# Substitutions in a minibinder against a Bacteroidota polyketide cyclase family protein

The target was a Bacteroidota protein annotated as "polyketide cyclase / dehydrase and lipid transport", or possibly one domain of it.

Target sequence: MHLLSFVKKSTRGGCLILSYQKQTEIVMKNSKSIVTEIVINAPAARVWEILTNTEKYADWNPFLLKIKGEIKTGNRLENTMKNGNSTMTFRPVVLQVIPEIYFEWLGKLWVSGIFDGRHYFRLETLEANQTKLTHGEEFSGLLSGYVLKNNGNDIRQNFVAMNQAIKQRAENQ

Starting binder sequence: DELFDLLDEDGRYVFKIMQEKYFGGDLENFKKNLKDFEEFVEKNPDDPELKRMYEYFKREYERRR

This is the structural model for those sequences.
């Protein structure tokens, strides 16, 4: 019995067709998102401490050079990040914090709706000393297609570099 | 340019992208993109920098038309 045969049987029911298309569209929506993952050989609490200790970001983060503020729901941060040979400062608002599991912030370029990014970190404990970090961003706004087309690969590479730096820091105390 | 000097750093970055990508090509695409931008500006009526940017590109369209 195959999963595809159940889907085929239900395609004429309308409701299952819509549900299946909805899930497929959710996966395909990632065309306006960047998602990266890394397995870190450390407890989630250790990874969480690194991610939320904003005063120490300059010591390890190759992309986010400084964060002013506390990772707490409703707080506005001041994030300084690399932009080629210079820097750019964003002031995102922390939207959600679930200790040792998840946090996200929403940043905007200039005016909300021009180019917005919902940046998130998700931790999943795989074993007592092994954590999966999912590190991603959902992009929206008038310029999102243009910016991702011209900068998306560089943004992804920065996420990957940051993940590796988190892994190194977490695994080396 | 007077608009560029009145914008903050983020607005200047957006202006350059808009000018190069949305408002630097042929007039048909310019017109289409200007309409899309107008709709966005209408949803943000209290933002004076946004309105100034729209009026700048609207004037550029009229000059080229």
């Amino acid at each position: 019995m195959h999963l595809l045969s159940f889907v085929k049987k239900s395609t004429r029911g309308g409701c299952l067709i819509l549900s299946y298309q909805k899930q497929t569209e959710i996966v395909m929506k990632n065309s306006k998102s960047i998602v990266t993952e890394i397995v870190i050989n450390a407890p989630a609490a250790r990874v969480w401490e690194i991610l939320t200790n904003t005063e120490k970001y300059a010591d390890w983060n190759p992309f986010l050079l400084k964060i002013k503020g506390e990772i707490k729901t409703g707080n506005r941060l001041e994030n300084t990040m690399k932009n080629g040979n210079s820097t750019m400062t964003f002031r995102p608002v922390v939207l959600q914090v679930i200790p040792e599991i998840y946090f996200e912030w929403l940043g905007k370029l200039w005016v909300s709706g021009i180019f917005d990014g919902r940046h998130y970190f998700r931790l999943e404990t795989l074993e007592a000393n092994q954590t999966k970090l999912t590190h991603g961003e959902e992009f929206s706004g008038l310029l999102s297609g243009y910016v991702l087309k011209n900068n998306g690969n560089d943004i992804r590479q920065n996420f990957v570099a940051m993940n590796q730096a988190i892994k190194q820091r977490a695994e080396n105390q | 340019d007077e608009l560029f000097d009145l914008l903050d750093e983020d607005g200047r970055y957006v202006f350059k992208i808009m000018q190069e990508k949305y408002f630097g090509g042929d007039l048909e695409n310019f017109k289409k993109n200007l309409k899309d931008f107008e709709e966005f500006v209408e949803k943000n009526p209290d933002d004076p920098e946004l309105k100034r940017m729209y009026e700048y590109f609207k004037r550029e369209y009229e000059r080229r038309r």

All structures and changes in binding described here came from computation, and none was measured.

(1) The first design carried p.Val14Phe, in helix 2 of the binder, and was predicted to bind more weakly than the starting sequence. Valine had nestled among the target's Leu109, Trp110, Ile114 and Leu143. With phenylalanine, the binder could not be placed reliably, perhaps because the ring was too large for that hydrophobic space. The starting sequence remained the template, the best design so far and the basis for the next.

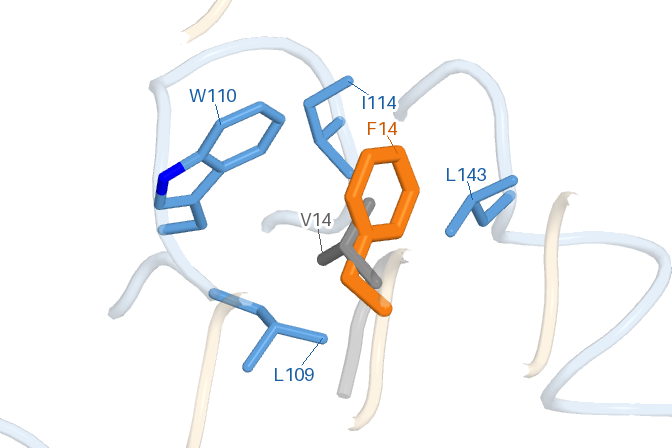
The binder's p.Val14Phe overlaid on the template's pose, with the old side chain in gray, the new one in orange, and target Leu109, Trp110, Ile114 and Leu143 in blue. Only one of the repeated predictions is pictured each time, with dashes for its possible hydrogen bonds; the text counts only contacts that most of the models share.

(2) The helix 2 pair p.Tyr13Phe + p.Lys21Tyr was predicted to bind far more tightly, and this design became the template. Phe13 kept tyrosine's contacts with target Met88 and Leu109. Tyr21 lay against target Tyr146, as lysine had, but also reached Asn150 and hydrogen-bonded to Asn151. The binder shifted, bringing its Met18 onto target Leu143 and its Tyr22 and Phe37 onto Leu142, while its Ile17 left Tyr146. Broader hydrophobic contact may explain the gain, though neither substitution could be credited alone.

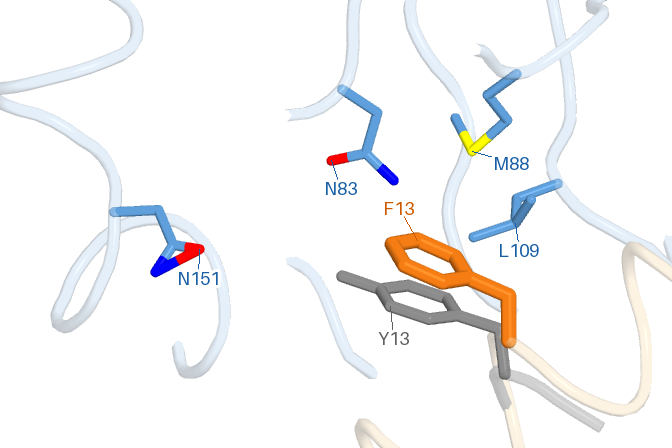
The p.Tyr13Phe site with target Asn83, Met88, Leu109 and Asn151.

(3) With p.Ile17Asn in helix 2, the design underperformed in silico. Isoleucine had rested against the target's Leu143 and Val147, which asparagine only grazed. A polar amide was probably a poor match for these aliphatic side chains, which offer no hydrogen bonds to replace those it makes with water.

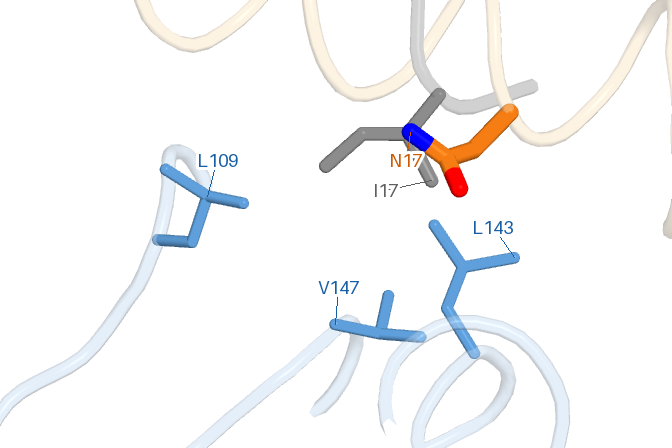
A view of p.Ile17Asn with target Leu109, Leu143 and Val147.

(4) Combining p.Met18Ile + p.Phe37Trp, in helices 2 and 3, gave a design far inferior by the score. Met18 had reached target Leu143, whereas the branched isoleucine found no lasting partner. Trp37 retained phenylalanine's contact with target Leu142 and added Ile114, and the binder moved. The lost methionine contact, the bulkier ring or both could have been responsible.

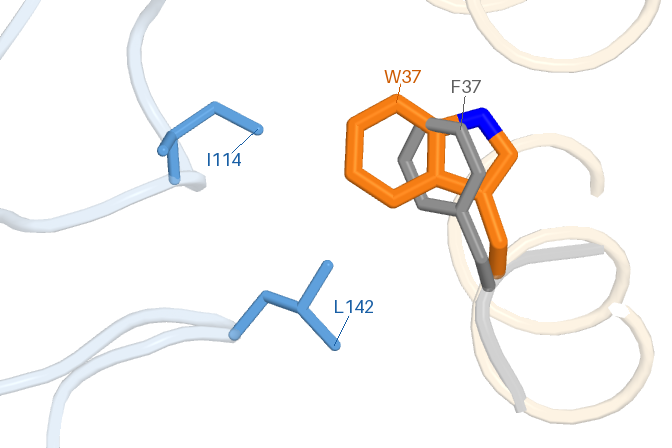
The p.Phe37Trp site with target Ile114 and Leu142, the template overlaid on the new pose.

(5) In helix 3, p.Asp36Met was predicted to impair binding severely. Aspartate had only brushed target Leu142, and methionine made no consistent contact. Elsewhere, the binder's Tyr21 left target Asn150, its Tyr22 traded packing against Leu142 for a hydrogen bond to that residue's backbone, and its Val14 and Ile17 gained Leu143 and Tyr146, respectively. These mixed changes did not explain so large a loss.

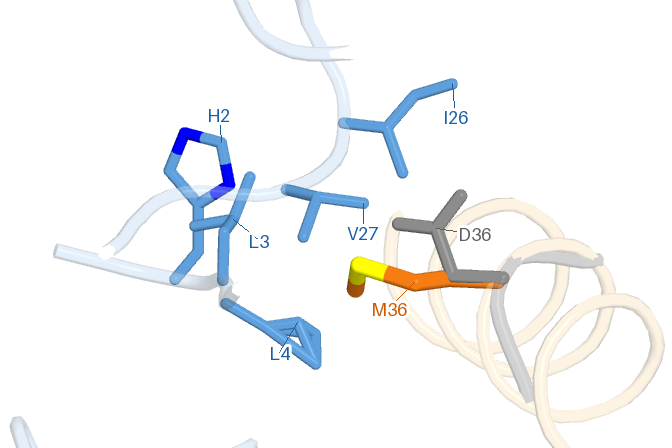
The p.Asp36Met overlay with target His2, Leu3, Leu4, Ile26 and Val27.

(6) The design with p.Leu50Ser, in helix 4, outperformed the template in silico and replaced it. Leucine had leaned on target Trp110 and Val111, while serine merely skimmed Trp110. However, the binder's Ile17, Met18 and Tyr21 gained contacts with target Tyr146, Ile114 and Leu143, respectively, as its Val14, Tyr21 and Tyr22 lost Ile114, Asn150 and Leu142. A smaller side chain here may have let helix 2 settle more favorably.

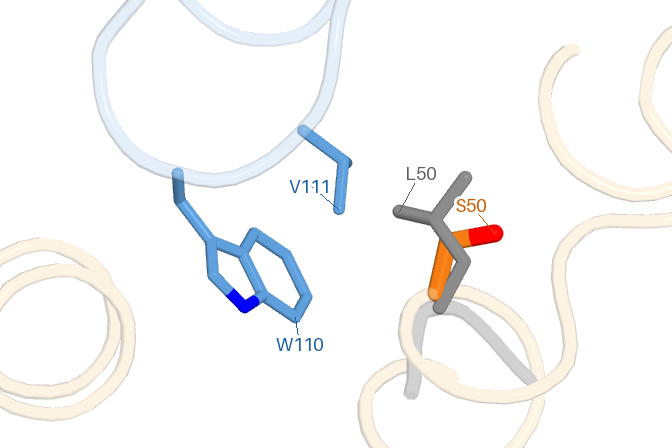
An overlay of p.Leu50Ser with target Trp110 and Val111.

(7) A loop substitution, p.Asn44Asp, made the design far less likely to bind, by the model. Asparagine had no persistent target contact, and aspartate came just within reach of target Val111. In a shifted pose, the helix 2 contacts gained in design 6 disappeared, while binder Val14 met target Ile114 and binder Tyr22 met Leu142 and Leu143. A negative charge beside a hydrophobic target loop may have been costly.

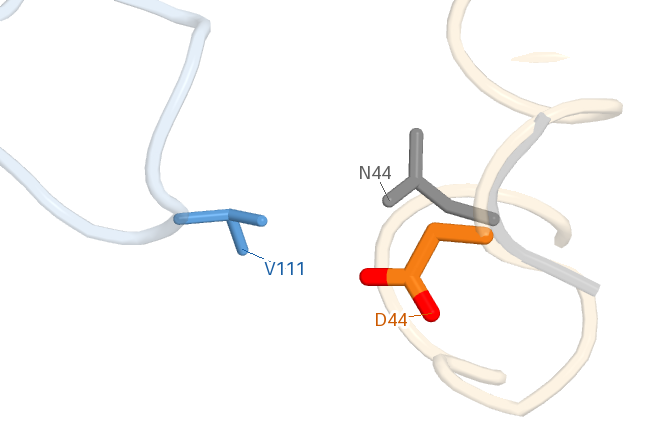
The p.Asn44Asp overlay with target Val111.

(8) At the same position, p.Asn44His was inferior by the score. Unlike asparagine, histidine lightly touched target Ser112, and helix 2 exchanged the same contacts as in design 7. Since histidine is not acidic, negative charge could not account for both results. Asparagine may have supported a loop shape that neither replacement preserved.

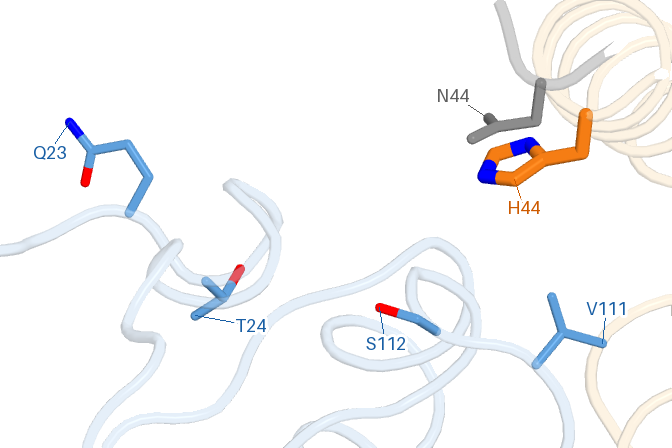
A view of p.Asn44His with target Gln23, Thr24, Val111 and Ser112.

(9) The pair p.Glu20Asp + p.Glu49Val, in helices 2 and 4, was predicted to bind much more weakly. The shorter Asp20 lost glutamate's marginal contact with target Tyr146. Val49 still lay against target Trp110 but lacked the hydrogen bond that Glu49 had made to it. Helix 2 also rearranged its contacts as in designs 7 and 8. The missing hydrogen bond was a plausible cause, but its effect was not isolated.

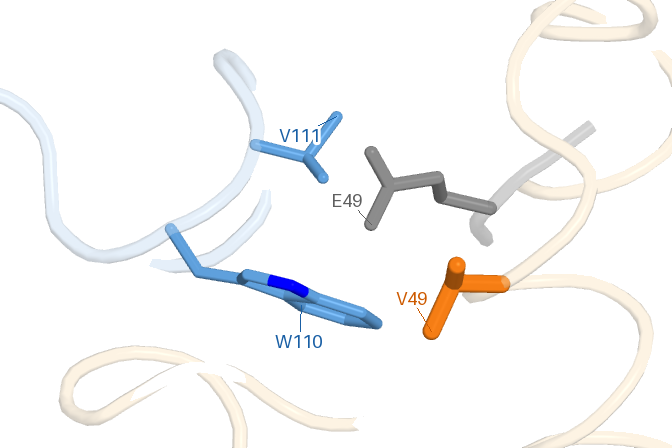
The p.Glu49Val site with target Trp110 and Val111.

(10) Removing a hydroxyl from helix 2 with p.Tyr22Phe was predicted to improve binding, and the substitution was carried forward. Tyrosine had made only glancing contact with target Leu142, and phenylalanine had no regular partner on the target. The contacts therefore offered no clear reason for the improvement.

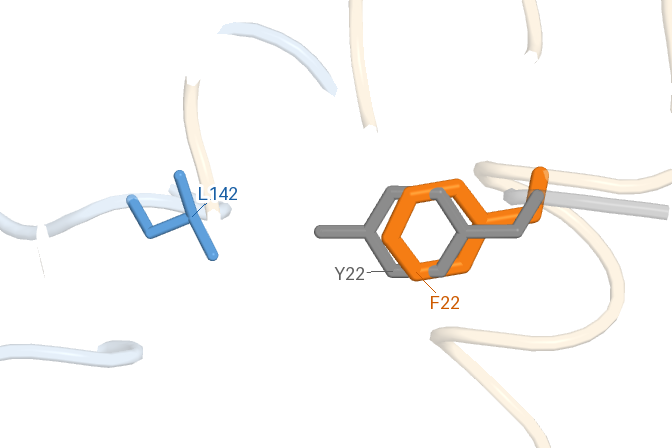
A close-up of p.Tyr22Phe with target Leu142.

(11) With p.Phe40Leu in helix 3, the design underperformed the new template in silico. Both side chains sat against the target's Gly113 and Ile114. Binder Met18 exchanged target Ile114 for Leu142, while binder Val14 gained Ile114 and binder Tyr21 gained Leu142. Glycine leaves its backbone accessible, and a flat ring may have covered it better than a branched side chain.

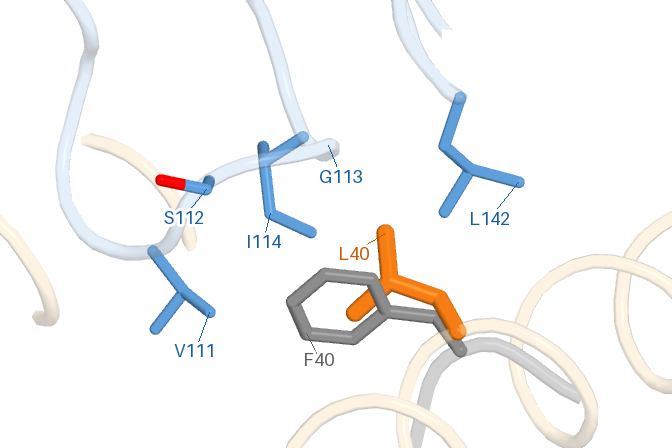
The p.Phe40Leu site with target Val111, Ser112, Gly113, Ile114 and Leu142.

(12) Together, p.Tyr21Leu + p.Glu49Asp left the design less likely to bind, by the model. Leu21 kept tyrosine's contact with target Tyr146 but lost Leu143, while Asp49 stayed against target Trp110 as glutamate had. New contacts from binder Val14 to target Ile114 and from binder Ser50 to Trp110 apparently did not compensate.

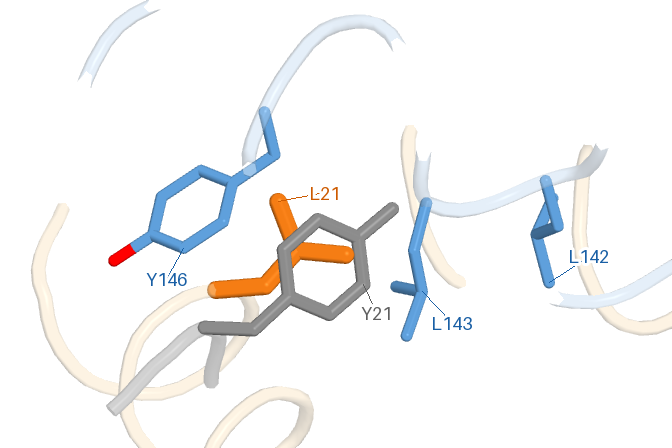
A view of p.Tyr21Leu with target Leu142, Leu143 and Tyr146.

(13) On its own, p.Tyr21Leu was predicted to impair binding. Leucine again met target Tyr146 without reaching Leu143, and the pose changed. This substitution was thus sufficient for a loss, suggesting that the longer aromatic side chain was useful for spanning both residues on the target helix.

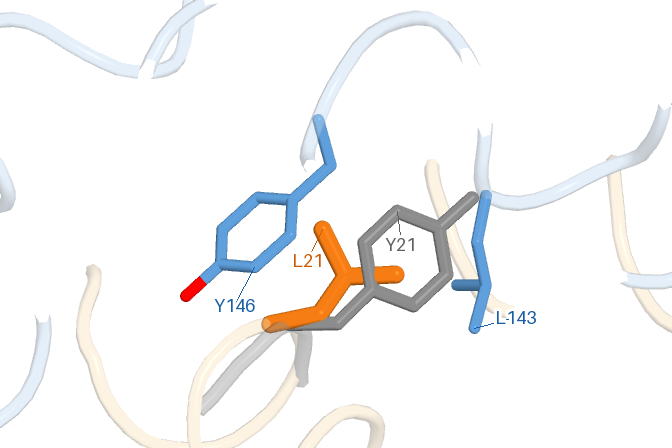
The p.Tyr21Leu overlay with target Leu143 and Tyr146.

(14) The helix 2 substitution p.Glu20Asn was about level with the template by the score and was not retained. Asparagine, like glutamate, lay alongside target Tyr146 and made a backbone hydrogen bond to it. Neither interaction appeared to need the negative charge.

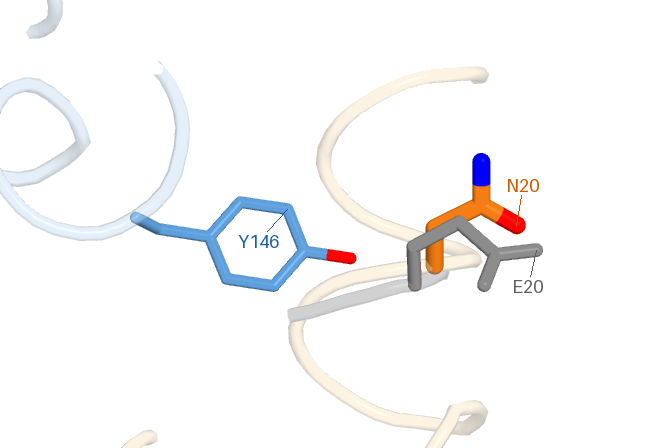
A close-up of p.Glu20Asn with target Tyr146.

(15) The design carrying p.Met18Gly was predicted to bind far more weakly. Methionine had bridged the target's Ile114 and Leu143, and glycine reached neither. The binder repositioned, with its Ser50 now against target Trp110. Removing the side chain probably left a hydrophobic gap, and glycine's flexibility may also have destabilized helix 2.

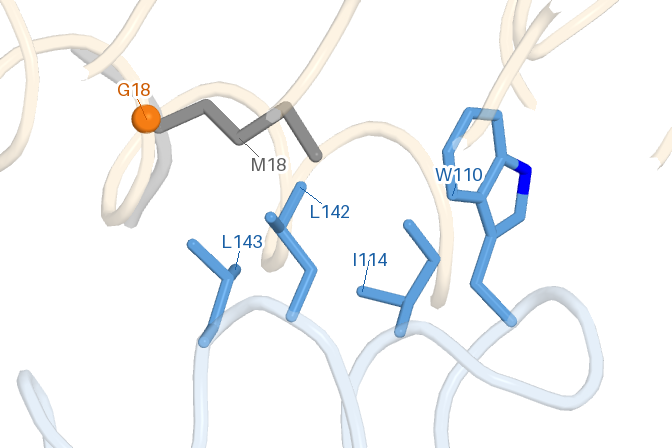
The p.Met18Gly site with target Trp110, Ile114, Leu142 and Leu143.

(16) With p.Met18Val + p.Tyr21His, the design underperformed by a wide margin in silico. In the template, these helix 2 positions had together covered target Ile114, Leu143 and Tyr146. The smaller replacements may have been unable to span that surface, but the modelled complex was too uncertain to assign contacts.

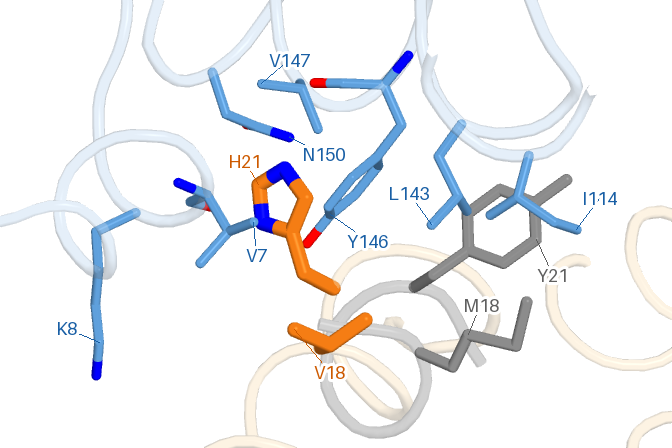
An overlay of p.Met18Val + p.Tyr21His on the template's pose, with target residues including Ile114, Leu143 and Tyr146.

(17) In helix 3, p.Phe37Gln made binding much less likely, by the model. Phenylalanine had pressed against target Leu142, whereas the glutamine design yielded no dependable binding arrangement. A polar amide presumably could not replace the ring as a cover for that leucine.

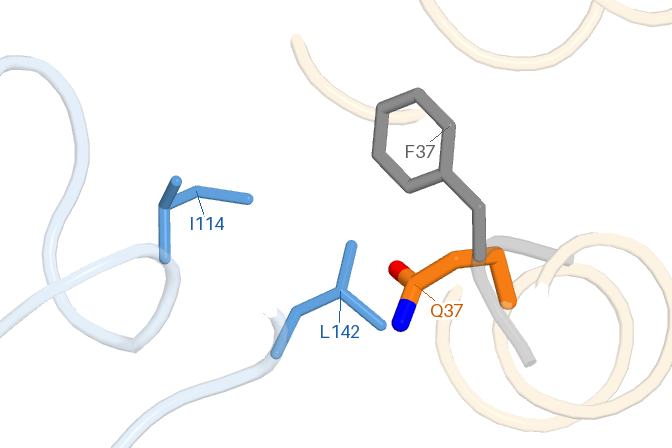
The p.Phe37Gln site overlaid on the template's pose, with target Ile114 and Leu142.

(18) The helix 4 substitution p.Met53Trp was far inferior by the score. Both side chains contacted target Trp110, but binder Asp10 lost its hold on that residue and binder Met18 left target Ile114, while binder Tyr21 gained Leu142. The rigid indole may have crowded a site that flexible methionine could adapt to.

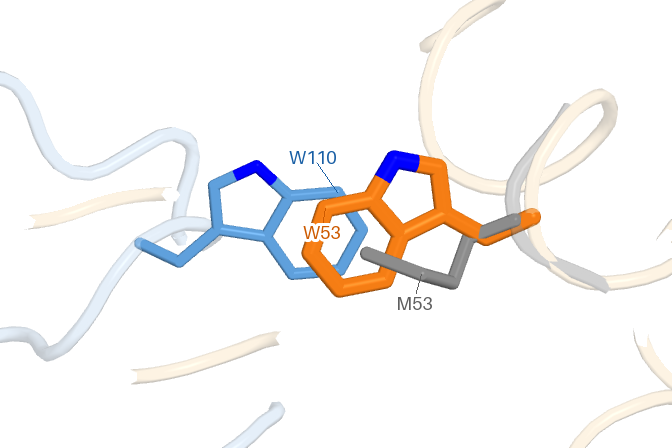
The p.Met53Trp overlay with target Trp110.

The best design overall was design 10, which carried p.Tyr13Phe + p.Lys21Tyr + p.Tyr22Phe + p.Leu50Ser. It was predicted to bind far more tightly than the starting binder, and its interface was modelled with confidence.

Final binder sequence: DELFDLLDEDGRFVFKIMQEYFFGGDLENFKKNLKDFEEFVEKNPDDPESKRMYEYFKREYERRR

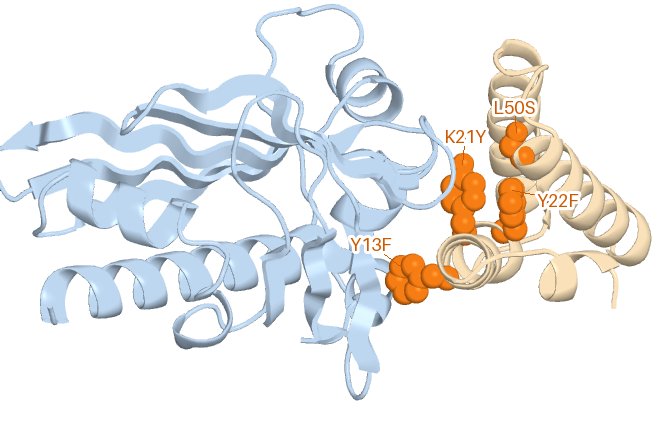
The whole final complex, with the target in pale blue, the binder in pale orange and the side chains that differ from the start as orange spheres.

For this target, the predictions favored a largely hydrophobic binding face with well-fitted side chains. On binder helix 2, Phe13 covered target Met88 and Leu109, a compact Val14 met Leu109 and Trp110, and an aliphatic Ile17 met Leu143. The binder's long, flexible Met18 bridged target Ile114 and Leu143, and its aromatic Tyr21 spanned Leu143 and Tyr146. On helix 3, phenylalanines were preferred at position 37, against target Leu142, and at position 40, over Gly113 and Ile114. The binder's Asp10, Glu49 and Met53 surrounded target Trp110, with binder Asp47 beside Val111.

Around the edge of the binder's interface, the predictions favored phenylalanine at 22, aspartate at 36, asparagine at 44 and a small serine at 50, although these made little direct contact. Position 20 accepted glutamate or asparagine. The models argued against large rings at 14 and 53, polar amides at 17 and 37, leucine in place of the rings at 21 and 40, and removal of the side chain at 18. Branched residues at 18, tryptophan at 37 and replacements for Glu49 also appeared in designs predicted to bind more weakly, but only alongside other substitutions, so the case against them was less certain.